User: The target is the response regulatory domain of LuxO from Vibrio cholerae serotype O1: MVEDTASVAALYRSYLTPLDIDINIVGTGRDAIESIGRREPDLILLDLRLPDMTGMDVLYAVKEKSPDVPIVFMTAHGSIDTAVEAMRHGAQDFLIKPCEADRLRVTVNNAI

The starting antibody Fv is: VH: QITLKESGPTLVKPTQTLTLTCTFSGFPFSFPDVEISWIRQPPGKALEWLASIDYDDDKYYNPSLKSRLTVTKDTSKNQVVLTMTNMDPVDTATYYCARLYNGYFFYWGQGTLVTVSS VL: DIQMTQSPSSLSTSVGDRVTITCRASQDIDDELAWYQQKPGKAPKLLIYDATRLYSGVASRFSGSGSGTDFTFTISSLQPEDVATYFCQQGEDYPYTFGQGTKLEIK

Modelled complex:
């Protein structure tokens, strides 16, 4: 999970507890790219707005090095057009924040 | 990996027009929030921001130099071009292109030194 | 235009020493301030953004503090590879402006 807001990251981690999955949280795009390079995840939950880069930059880097890793974007209102562009560039799915627990769990299960 | 590289002439005569090209990779210019800036640094002096152009073709210029500057892009080539008219020896500097995000320059080219001399 | 004034203009100190550099903005810029390192013949490298946020991959001995108009950059224990020029940059408004730099040397 790539999310710069600790309270939001904690909320979505709690929503995913029933799935019994290993969740690594990073707060920047650069940390995400480095973390993925060290250990390839089964799924990336990715915010489009990060403090140091766009989530689109993370998508581009991941597709170059690890093209089979599914990416699900999380986007706020007013970013729907960027989510559509992300889908055109190979994102698996996208979620609108704030996201309900059932919606998040279904999306994660389908992407795994 | 995000990279930027400046290209263009290293020697320009006074009154001539300078044209510099920034070629970048690791991101397409069509991505939202992409913005490329030009910044110069005279030898031993402070950095000076010159201009920016974003993915949406909005352009921003340093007011002190606006009459001399034009910035354009070629999205298909991942290139940004700076044109600066009426060059003078005081414009001798290293010229950088950099990617601007949230008001900060996270990625820089290596820079190109442009000398303005007779 | 927002003017950025750095102090000192140069500093010579010993390996292991604490280094402090200050930057003052001519108007309130909230936390919209970055610190860069530049070695001779090289492009600037971002160290700190939003006044206090350490860029990923930057050593933890680097830190920043302040808000409003007065900002401080600190190296907790100077290393030989830290010899460089350091400068601040405001990201609040166009035109983006830079401090004149602080040249850091080892005795």
């Amino acid at each position: 999970m790539v999310e710069d807001t600790a309270s939001v990251a904690a909320l979505y981690r709690s929503y995913l507890t029933p799935l019994d999955i290993d969740i690594n949280i990073v707060g920047t795009g650069r940390d995400a790219i480095e973390s993925i390079g060290r250990r390839e995840p089964d799924l990336i939950l990715l915010d489009l707005r990060l403090p140091d880069m766009t989530g689109m930059d993370v998508l581009y880097a991941v597709k170059e090095k690890s093209p089979d890793v599914p990416i699900v974007f999380m986007t706020a209102h007013g970013s729907i057009d960027t989510a559509v562009e992300a889908m055109r560039h190979g994102a698996q799915d996208f979620l609108i924040k704030p996201c309900e627990a059932d919606r998040l769990r279904v999306t994660v299960n389908n992407a795994i | 990996q995000i990279t930027l590289k400046e290209s263009g002439p290293t020697l320009v005569k006074p009154t001539q027009t300078l044209t510099l090209t920034c070629t970048f990779s690791g991101f397409p210019f069509s991505f939202p929030d992409v913005e490329i800036s030009w910044i110069r640094q005279p030898p031993g002096k402070a950095l000076e921001w010159l201009a920016s152009i974003d993915y949406d073709d909005d352009k921003y210029y340093n007011p002190s130099l606006k009459s001399r500057l034009t910035v354009t892009k070629d999205t298909s080539k991942n290139q940004v071009v700076l044109t600066m008219t009426n060059m003078d020896p005081v414009d001798t500097a290293t010229y950088y292109c950099a990617r601007l995000y949230n008001g900060y320059f996270f990625y820089w080219g290596q820079g190109t030194l442009v000398t303005v001399s007779s | 235009d927002i003017q950025m004034t750095q102090s000192p203009s140069s500093l010579s100190t010993s390996v292991g020493d604490r280094v402090t550099i200050t930057c003052r903005a001519s108007q309130d810029i909230d936390d919209e301030l970055a610190w860069y390192q530049q070695k001779p013949g090289k492009a600037p490298k971002l160290l700190i953004y939003d006044a206090t946020r350490l860029y990923s991959g930057v050593a933890s001995r680097f830190s920043g503090s302040g808000s409003g108009t007065d900002f401080t950059f600190t190296i907790s224990s100077l290393q030989p590879e830290d010899v460089a020029t350091y400068f601040c940059q405001q990201g609040e408004d166009y035109p983006y402006t830079f401090g004149q730099g602080t040249k850091l040397e080892i005795k």

Model: Every structure and outcome here is computed, so the verdicts reflect predicted interface scores and not measured affinities.

User: With each chain numbered sequentially, H: and L: marking the heavy and light chains and target residues unprefixed, what does H:aspartate 33 to threonine do?

Model: The modelled interface deteriorates sharply. H:Asp33, in CDR-H1, has no stable contact to lose, yet the variant cannot be placed reliably on the target. The contacts do not explain this.

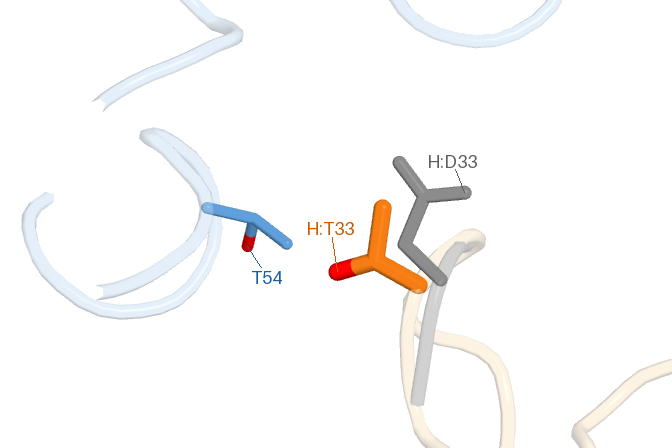
H:aspartate 33 to threonine, overlaid on the earlier pose near Thr54, with the old side chain gray, the new orange and target residues blue. The close-ups each come from a single predicted structure, whose polar contacts are dashed; the text follows the consensus of the predictions, so the two can differ.

User: What about L:serine 56 to asparagine, in CDR-L2?

Model: The score is essentially unchanged, so the starting design remains the incumbent. L:Ser56 hydrogen-bonds to Asp31 and, through its backbone, to Arg30. Asparagine still rests against Arg30 but makes neither bond, suggesting that these bonds contribute little.

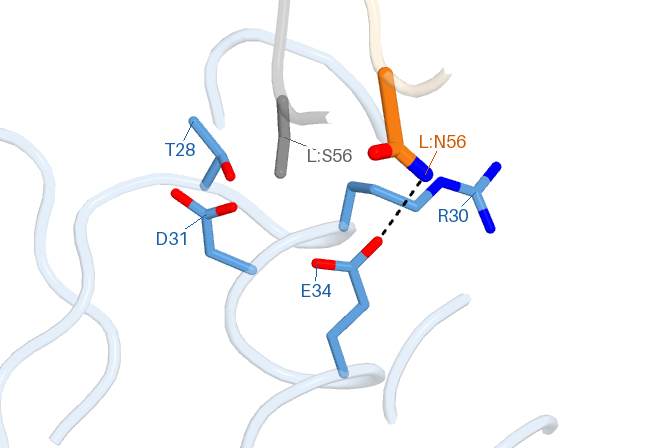
L:serine 56 to asparagine, with Thr28, Arg30, Asp31 and Glu34.

User: And H:tyrosine 101 to histidine, in CDR-H3?

Model: The modelled interface improves, making this variant the incumbent. Histidine keeps the hydrogen bonds to the backbone of Leu50 and Met53 and lies along the target loop from Pro51 to Thr54, giving up only the packing against Leu50.

Elsewhere, H:Ile2 reaches Met53, H:Phe106 meets Pro51 and H:Tyr107 hydrogen-bonds to Asp52, while L:Arg53 and L:Ser56 lose some packing. The smaller polar ring may let its neighbours settle closer to the loop.

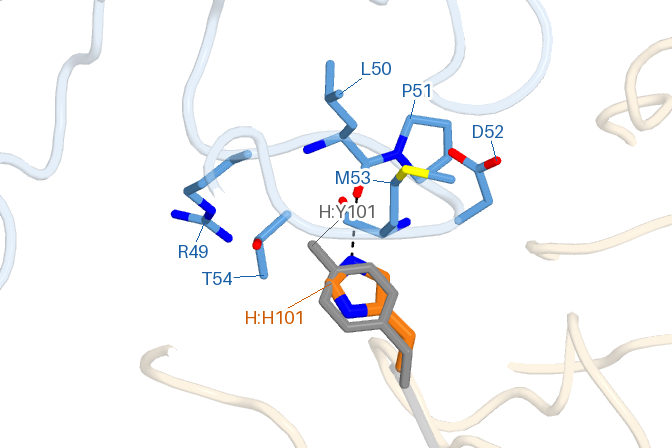
H:tyrosine 101 to histidine, beside the target loop from Arg49 to Thr54.

User: How about combining H:phenylalanine 27 to arginine, H:serine 30 to tyrosine, H:histidine 101 to tyrosine and L:tyrosine 55 to methionine?

Model: That variant is far inferior by the score and has no dependable pose. In the incumbent, L:Tyr55 lies against Thr28, Arg30 and Asp52 and donates a hydrogen bond to Asp52, which methionine cannot do. H:Phe27 and H:Ser30 only graze the target, but their replacements could reshape CDR-H1. No single cause is isolated.

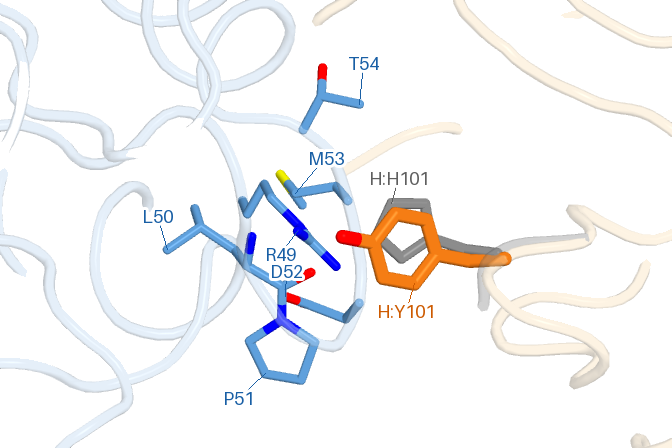
H:histidine 101 to tyrosine, overlaid on the earlier pose beside Arg49 to Thr54.

User: What comes of H:serine 30 to isoleucine, H:arginine 99 to leucine, H:tyrosine 107 to histidine and L:tyrosine 55 to methionine?

Model: The modelled interface deteriorates severely, leaving the binder's position uncertain. Leucine cannot reproduce the salt bridge from H:Arg99 in CDR-H3 to Asp57, and the two tyrosines that hydrogen-bond to Asp52 are also replaced. Depriving these target aspartates of their partners is a plausible cause.

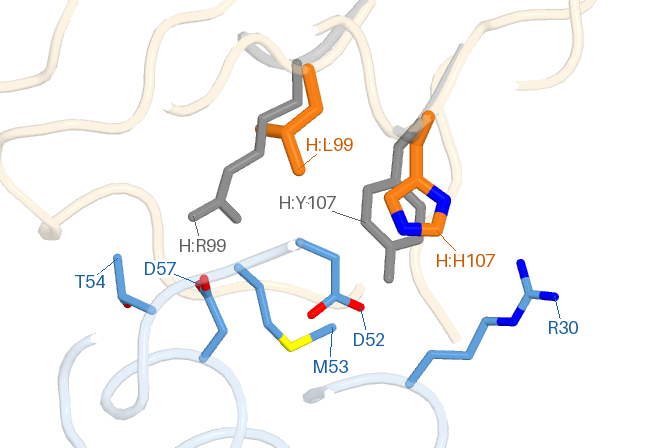
H:tyrosine 107 to histidine and H:arginine 99 to leucine, overlaid on the earlier pose near Asp52, Met53 and Asp57.

User: Take H:serine 30 to asparagine, H:proline 32 to glutamate, H:histidine 101 to tyrosine and L:glycine 91 to alanine.

Model: The score holds about level, and the incumbent stays. Tyrosine preserves histidine's backbone bonds, H:Asn30 brushes Met56 and His89, and neither H:Glu32 nor L:Ala91 finds a lasting partner. H:Asp33 gains a salt bridge to Arg49, while H:Phe31 trades Tyr60 and His89 for Thr54 and H:Ile2 leaves Met53. Gains and losses may cancel.

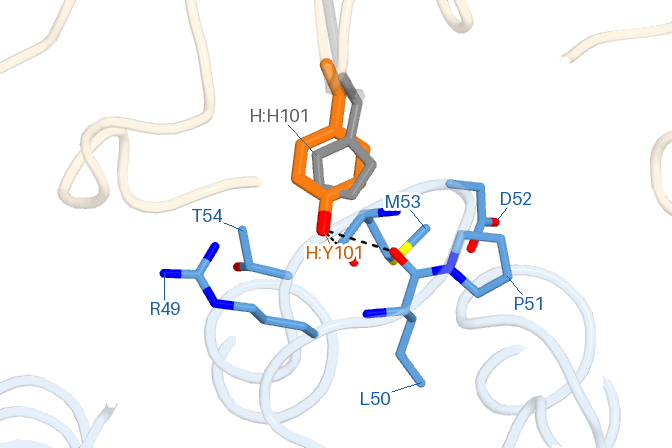
H:histidine 101 to tyrosine, with target residues Arg49 to Thr54.

User: What does H:proline 28 to tryptophan do in CDR-H1?

Model: It is superior by the score and becomes the incumbent, carrying H:His101 along. Proline rests only on Tyr60, whereas tryptophan spans Met56, Leu59, Tyr60 and His89 on the target's helices. Its broad ring probably suits this patch by covering more nonpolar and aromatic surface.

There are trade-offs: H:Phe31 leaves Tyr60, and H:Tyr107 loses its bond to Asp52. Meanwhile H:Ile2 moves from Met53 to Asp57, and L:Ser56 packs against Arg30 again.

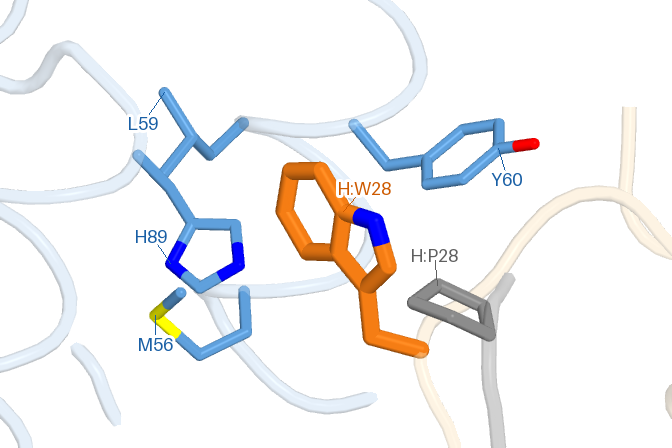
H:proline 28 to tryptophan, with Met56, Leu59, Tyr60 and His89.

User: And H:tryptophan 28 to proline, H:proline 32 to aspartate, H:tyrosine 55 to aspartate and H:histidine 101 to tyrosine?

Model: A large deterioration follows in the modelled interface. H:Pro28 reaches only Tyr60, and H:Asp32 lacks proline's contact with Thr82. H:Tyr101 keeps the loop bonds, while H:Asp55 in CDR-H2, like the tyrosine it replaces, has no regular partner. Lost helix packing may outweigh a new salt bridge from L:Arg53 to Asp4.

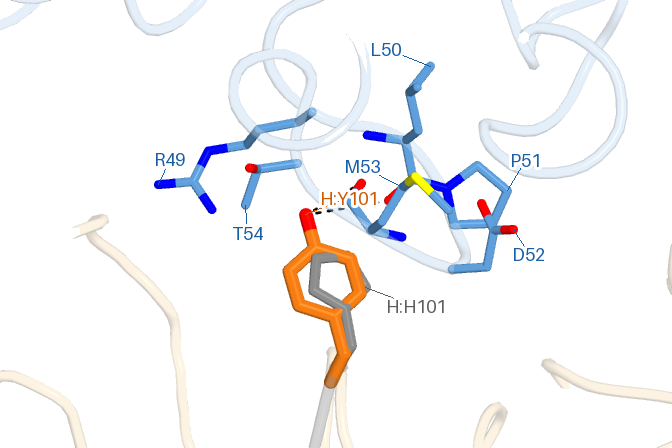
H:histidine 101 to tyrosine, alongside Leu50, Pro51, Asp52 and Met53.

User: Consider H:phenylalanine 27 to isoleucine, H:arginine 99 to leucine, H:histidine 101 to tyrosine and H:tyrosine 107 to lysine.

Model: By the score it is much inferior, and no reliable placement emerges. The substitutions remove both the charge that pairs with Asp57 and the H:Tyr107 ring that lies against Met53. Either loss could matter, but their effects cannot be separated here.

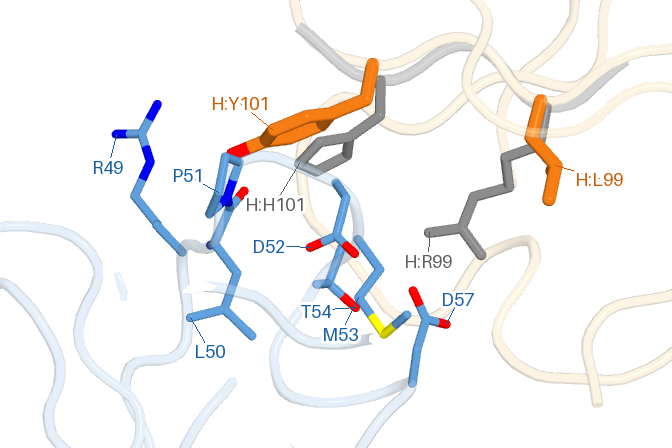
H:histidine 101 to tyrosine and H:arginine 99 to leucine, overlaid on the earlier pose with Arg49 to Thr54 and Asp57.

User: What about H:phenylalanine 27 to histidine, H:tryptophan 28 to leucine, H:phenylalanine 31 to asparagine and L:tyrosine 55 to asparagine?

Model: The modelled interface deteriorates greatly, with no trustworthy pose. In the incumbent, H:Phe31 covers Met56, Thr82, Glu85 and His89 next to H:Trp28, while L:Tyr55 contacts Arg30 and Asp52. Smaller side chains probably cover less of both regions at once.

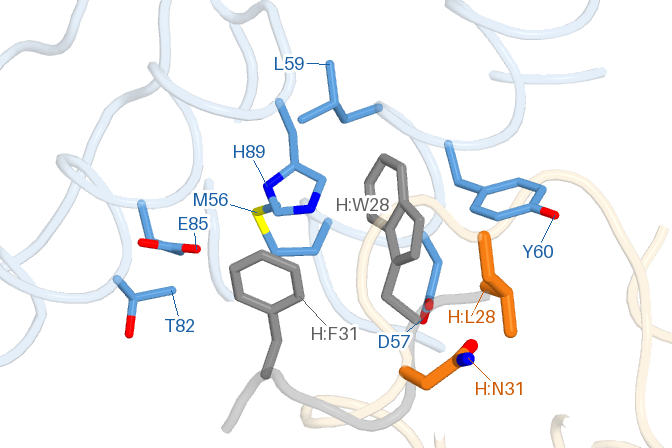
H:tryptophan 28 to leucine and H:phenylalanine 31 to asparagine, overlaid on the earlier pose near Met56, Tyr60, Glu85 and His89.

User: How do H:tryptophan 28 to lysine, H:proline 32 to glutamate, H:histidine 101 to tyrosine and L:threonine 52 to serine fare together?

Model: They roughly tie with the incumbent and are not carried forward. H:Lys28 keeps only Tyr60, H:Tyr101 bonds to the backbone of Met53 but not Leu50, and L:Ser52 makes no consistent contact. However, H:Glu32 hydrogen-bonds to Thr82, H:Asn102 bonds to the Pro51 backbone, and H:Phe31 adds Asp57 and Tyr60. These gains may compensate for the missing tryptophan.

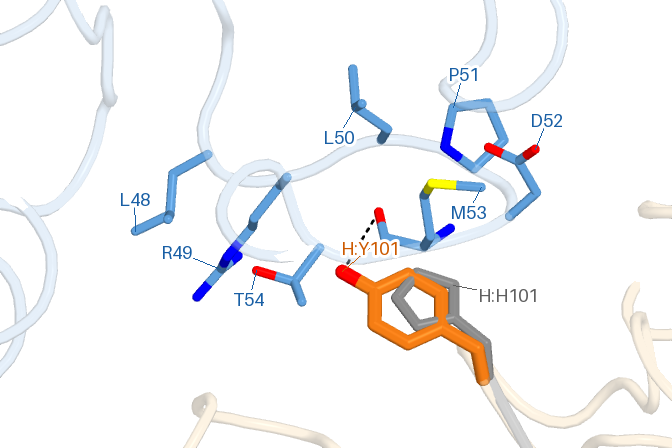
H:histidine 101 to tyrosine, with target residues Leu48 to Thr54.

User: And H:tyrosine 107 to arginine alone?

Model: This variant is far inferior by the score and cannot be positioned with confidence. H:Tyr107, at the end of CDR-H3, lies against Met53. That nonpolar side chain probably suits a tyrosine ring better than a flexible, charged arginine, though the ring may also support the antibody's own loop.

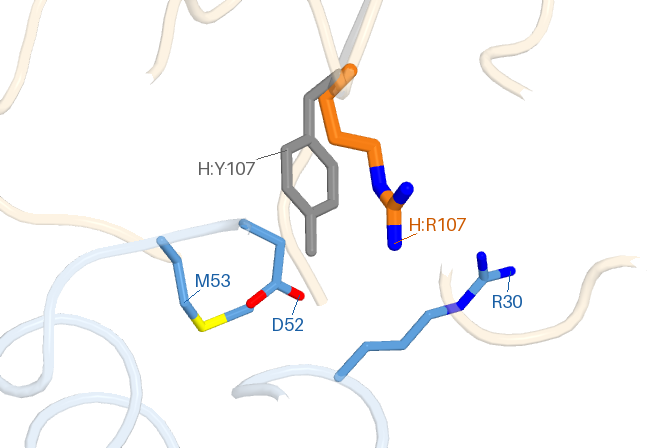
H:tyrosine 107 to arginine, overlaid on the earlier pose near Arg30, Asp52 and Met53.

User: What happens with H:histidine 101 to tyrosine, H:tyrosine 104 to lysine, L:tyrosine 94 to glycine and L:tyrosine 96 to phenylalanine?

Model: The modelled interface improves, and all four substitutions join H:Trp28 in the new incumbent. H:Tyr101 keeps both backbone bonds and restores packing against Leu50. The other three positions, in CDR-H3 and CDR-L3, have no persistent target contact before or after.

Arg49 now forms a salt bridge with H:Asp33 and a hydrogen bond with H:Asn102. The substitutions may rearrange the antibody loops to allow this, but none can be credited individually.

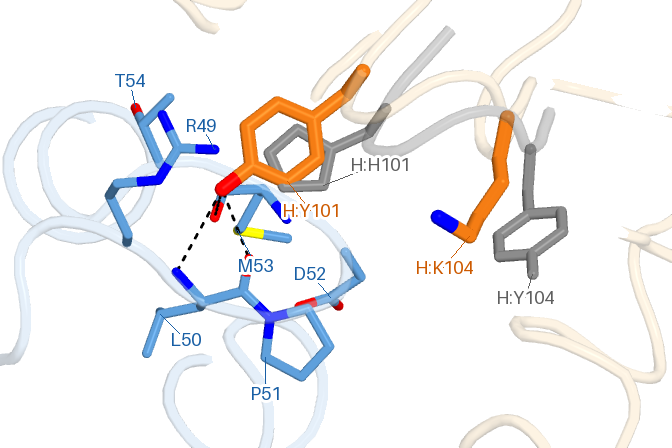
H:histidine 101 to tyrosine and H:tyrosine 104 to lysine, with Arg49 to Thr54.

User: Take H:tryptophan 28 to lysine, H:proline 32 to glutamate, L:glutamate 92 to aspartate and L:aspartate 93 to threonine.

Model: Here the modelled interface deteriorates steeply. Lysine gives up Met56, Leu59 and His89, and H:Phe31 also leaves His89. H:Glu32 forms a salt bridge with Arg49, but H:Asn102 loses its bond there; the CDR-L3 positions remain unengaged. The same lysine and glutamate are tolerated in the earlier variant, perhaps because it gains contacts on the helices that this one does not.

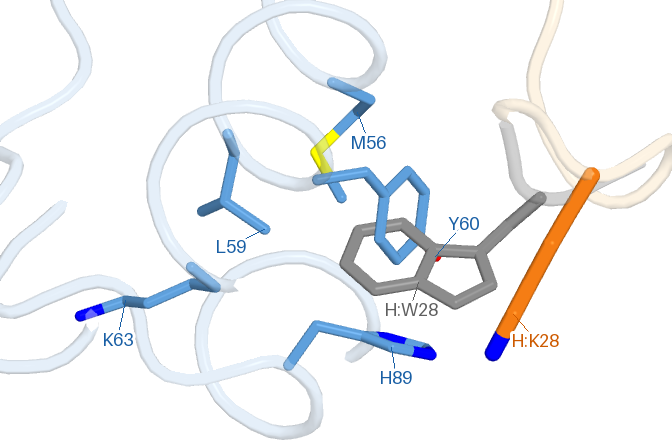
H:tryptophan 28 to lysine, with Met56, Leu59, Tyr60, Lys63 and His89.

User: What about H:tryptophan 28 to proline by itself?

Model: The result is greatly inferior by the score. Contact at this position shrinks to Tyr60, H:Asp33 loses its salt bridge to Arg49, and L:Ser56 no longer packs against Arg30. This single substitution isolates tryptophan's advantage and suggests that its hold on the helices also steadies contacts elsewhere.

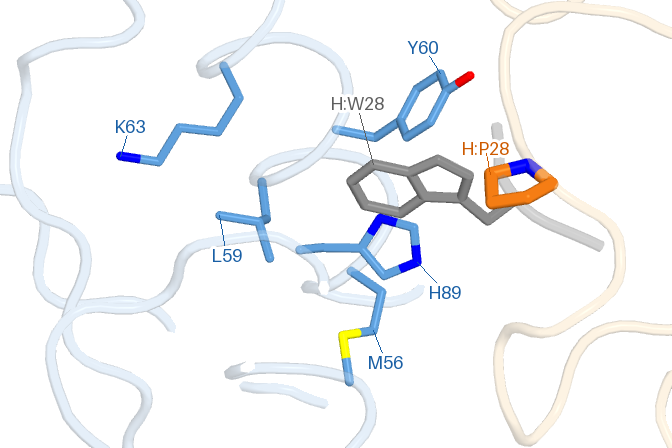
H:tryptophan 28 to proline, with Met56, Leu59, Tyr60, Lys63 and His89.

User: And H:phenylalanine 27 to tyrosine?

Model: The modelled interface deteriorates sharply. Phenylalanine only skims Asp57 and Tyr60, whereas tyrosine presses against Tyr60 and His89 in a shifted pose. H:Phe29 gains Met56 and H:Phe31 gains Leu48, but H:Trp28 loses Met56, Leu59 and His89. One added hydroxyl appears to favor an arrangement that displaces the tryptophan.

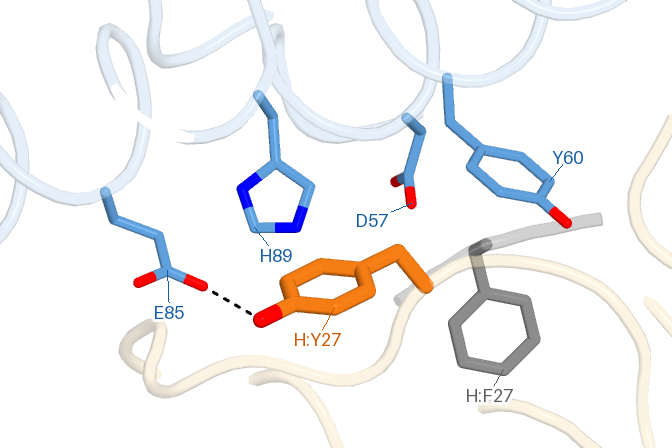
H:phenylalanine 27 to tyrosine, with Asp57, Tyr60, Glu85 and His89.

User: How about H:glycine 26 to leucine, H:arginine 99 to histidine, H:asparagine 102 to isoleucine and L:arginine 53 to methionine?

Model: That combination is far inferior by the score, and its pose is unresolved. Histidine is shorter than arginine and mostly neutral, making it a poor salt-bridge partner for Asp57, and isoleucine's side chain cannot hydrogen-bond to Arg49. These losses may be responsible. H:Gly26 and L:Arg53 scarcely reach the target, although replacing glycine could strain CDR-H1.

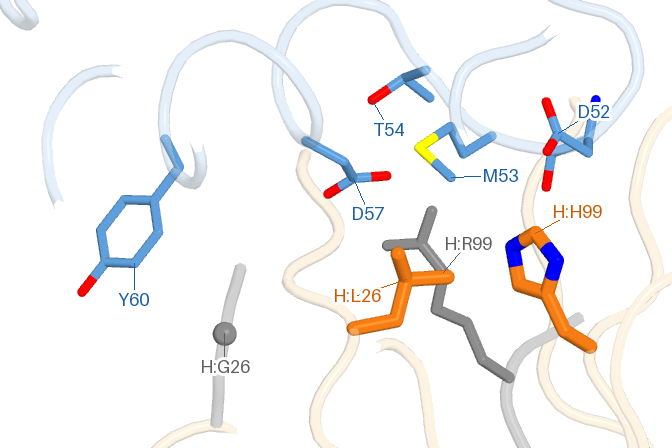
H:arginine 99 to histidine and H:glycine 26 to leucine, with Asp52, Met53, Thr54, Asp57 and Tyr60.

User: Which design is best overall, and what does this target want?

Model: The best by the score is: VH: QITLKESGPTLVKPTQTLTLTCTFSGFWFSFPDVEISWIRQPPGKALEWLASIDYDDDKYYNPSLKSRLTVTKDTSKNQVVLTMTNMDPVDTATYYCARLYNGKFFYWGQGTLVTVSS VL: DIQMTQSPSSLSTSVGDRVTITCRASQDIDDELAWYQQKPGKAPKLLIYDATRLYSGVASRFSGSGSGTDFTFTISSLQPEDVATYFCQQGEDGPFTFGQGTKLEIK

It differs from the start by H:proline 28 to tryptophan, H:tyrosine 104 to lysine, L:tyrosine 94 to glycine and L:tyrosine 96 to phenylalanine. It is far superior to the start by the score, and its interface is predicted with moderate confidence.

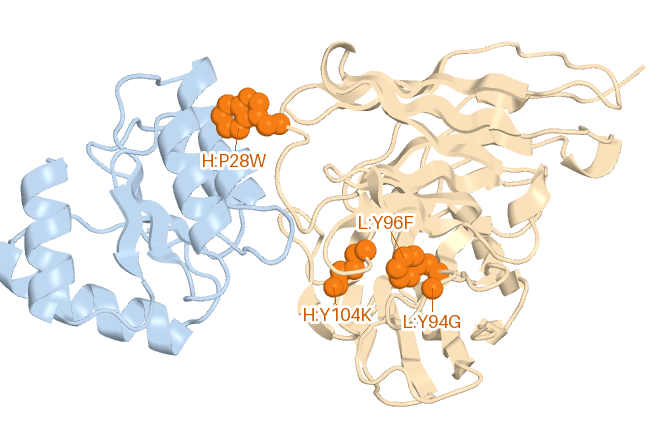
The final complex, with the target pale blue, the binder pale orange and side chains that differ from the start as orange spheres.

On the target's helices, the predictions favor broad aromatic side chains: H:Trp28 across Met56, Leu59, Tyr60 and His89, with H:Phe31 alongside. They also favor a long, positive side chain, H:Arg99, opposite Asp57, although it is only ever replaced together with other residues.

Along the target loop, they favor a hydrogen-bonding ring, H:Tyr101 or H:His101, facing the backbone of Leu50 and Met53. Histidine is superior in the only isolated comparison, while tyrosine appears in the best combination. Around it, H:Phe106, H:Tyr107, L:Tyr49 and L:Tyr55 supply aromatic contacts with Pro51 to Met53, and H:Asp33 and H:Asn102 give Arg49 acidic and polar partners.

The predictions tolerate L:Asn56, but disfavor H:Tyr27, H:Pro28, H:Thr33 and H:Arg107, as well as combinations that remove the partner of Asp57 or several contacting rings at once.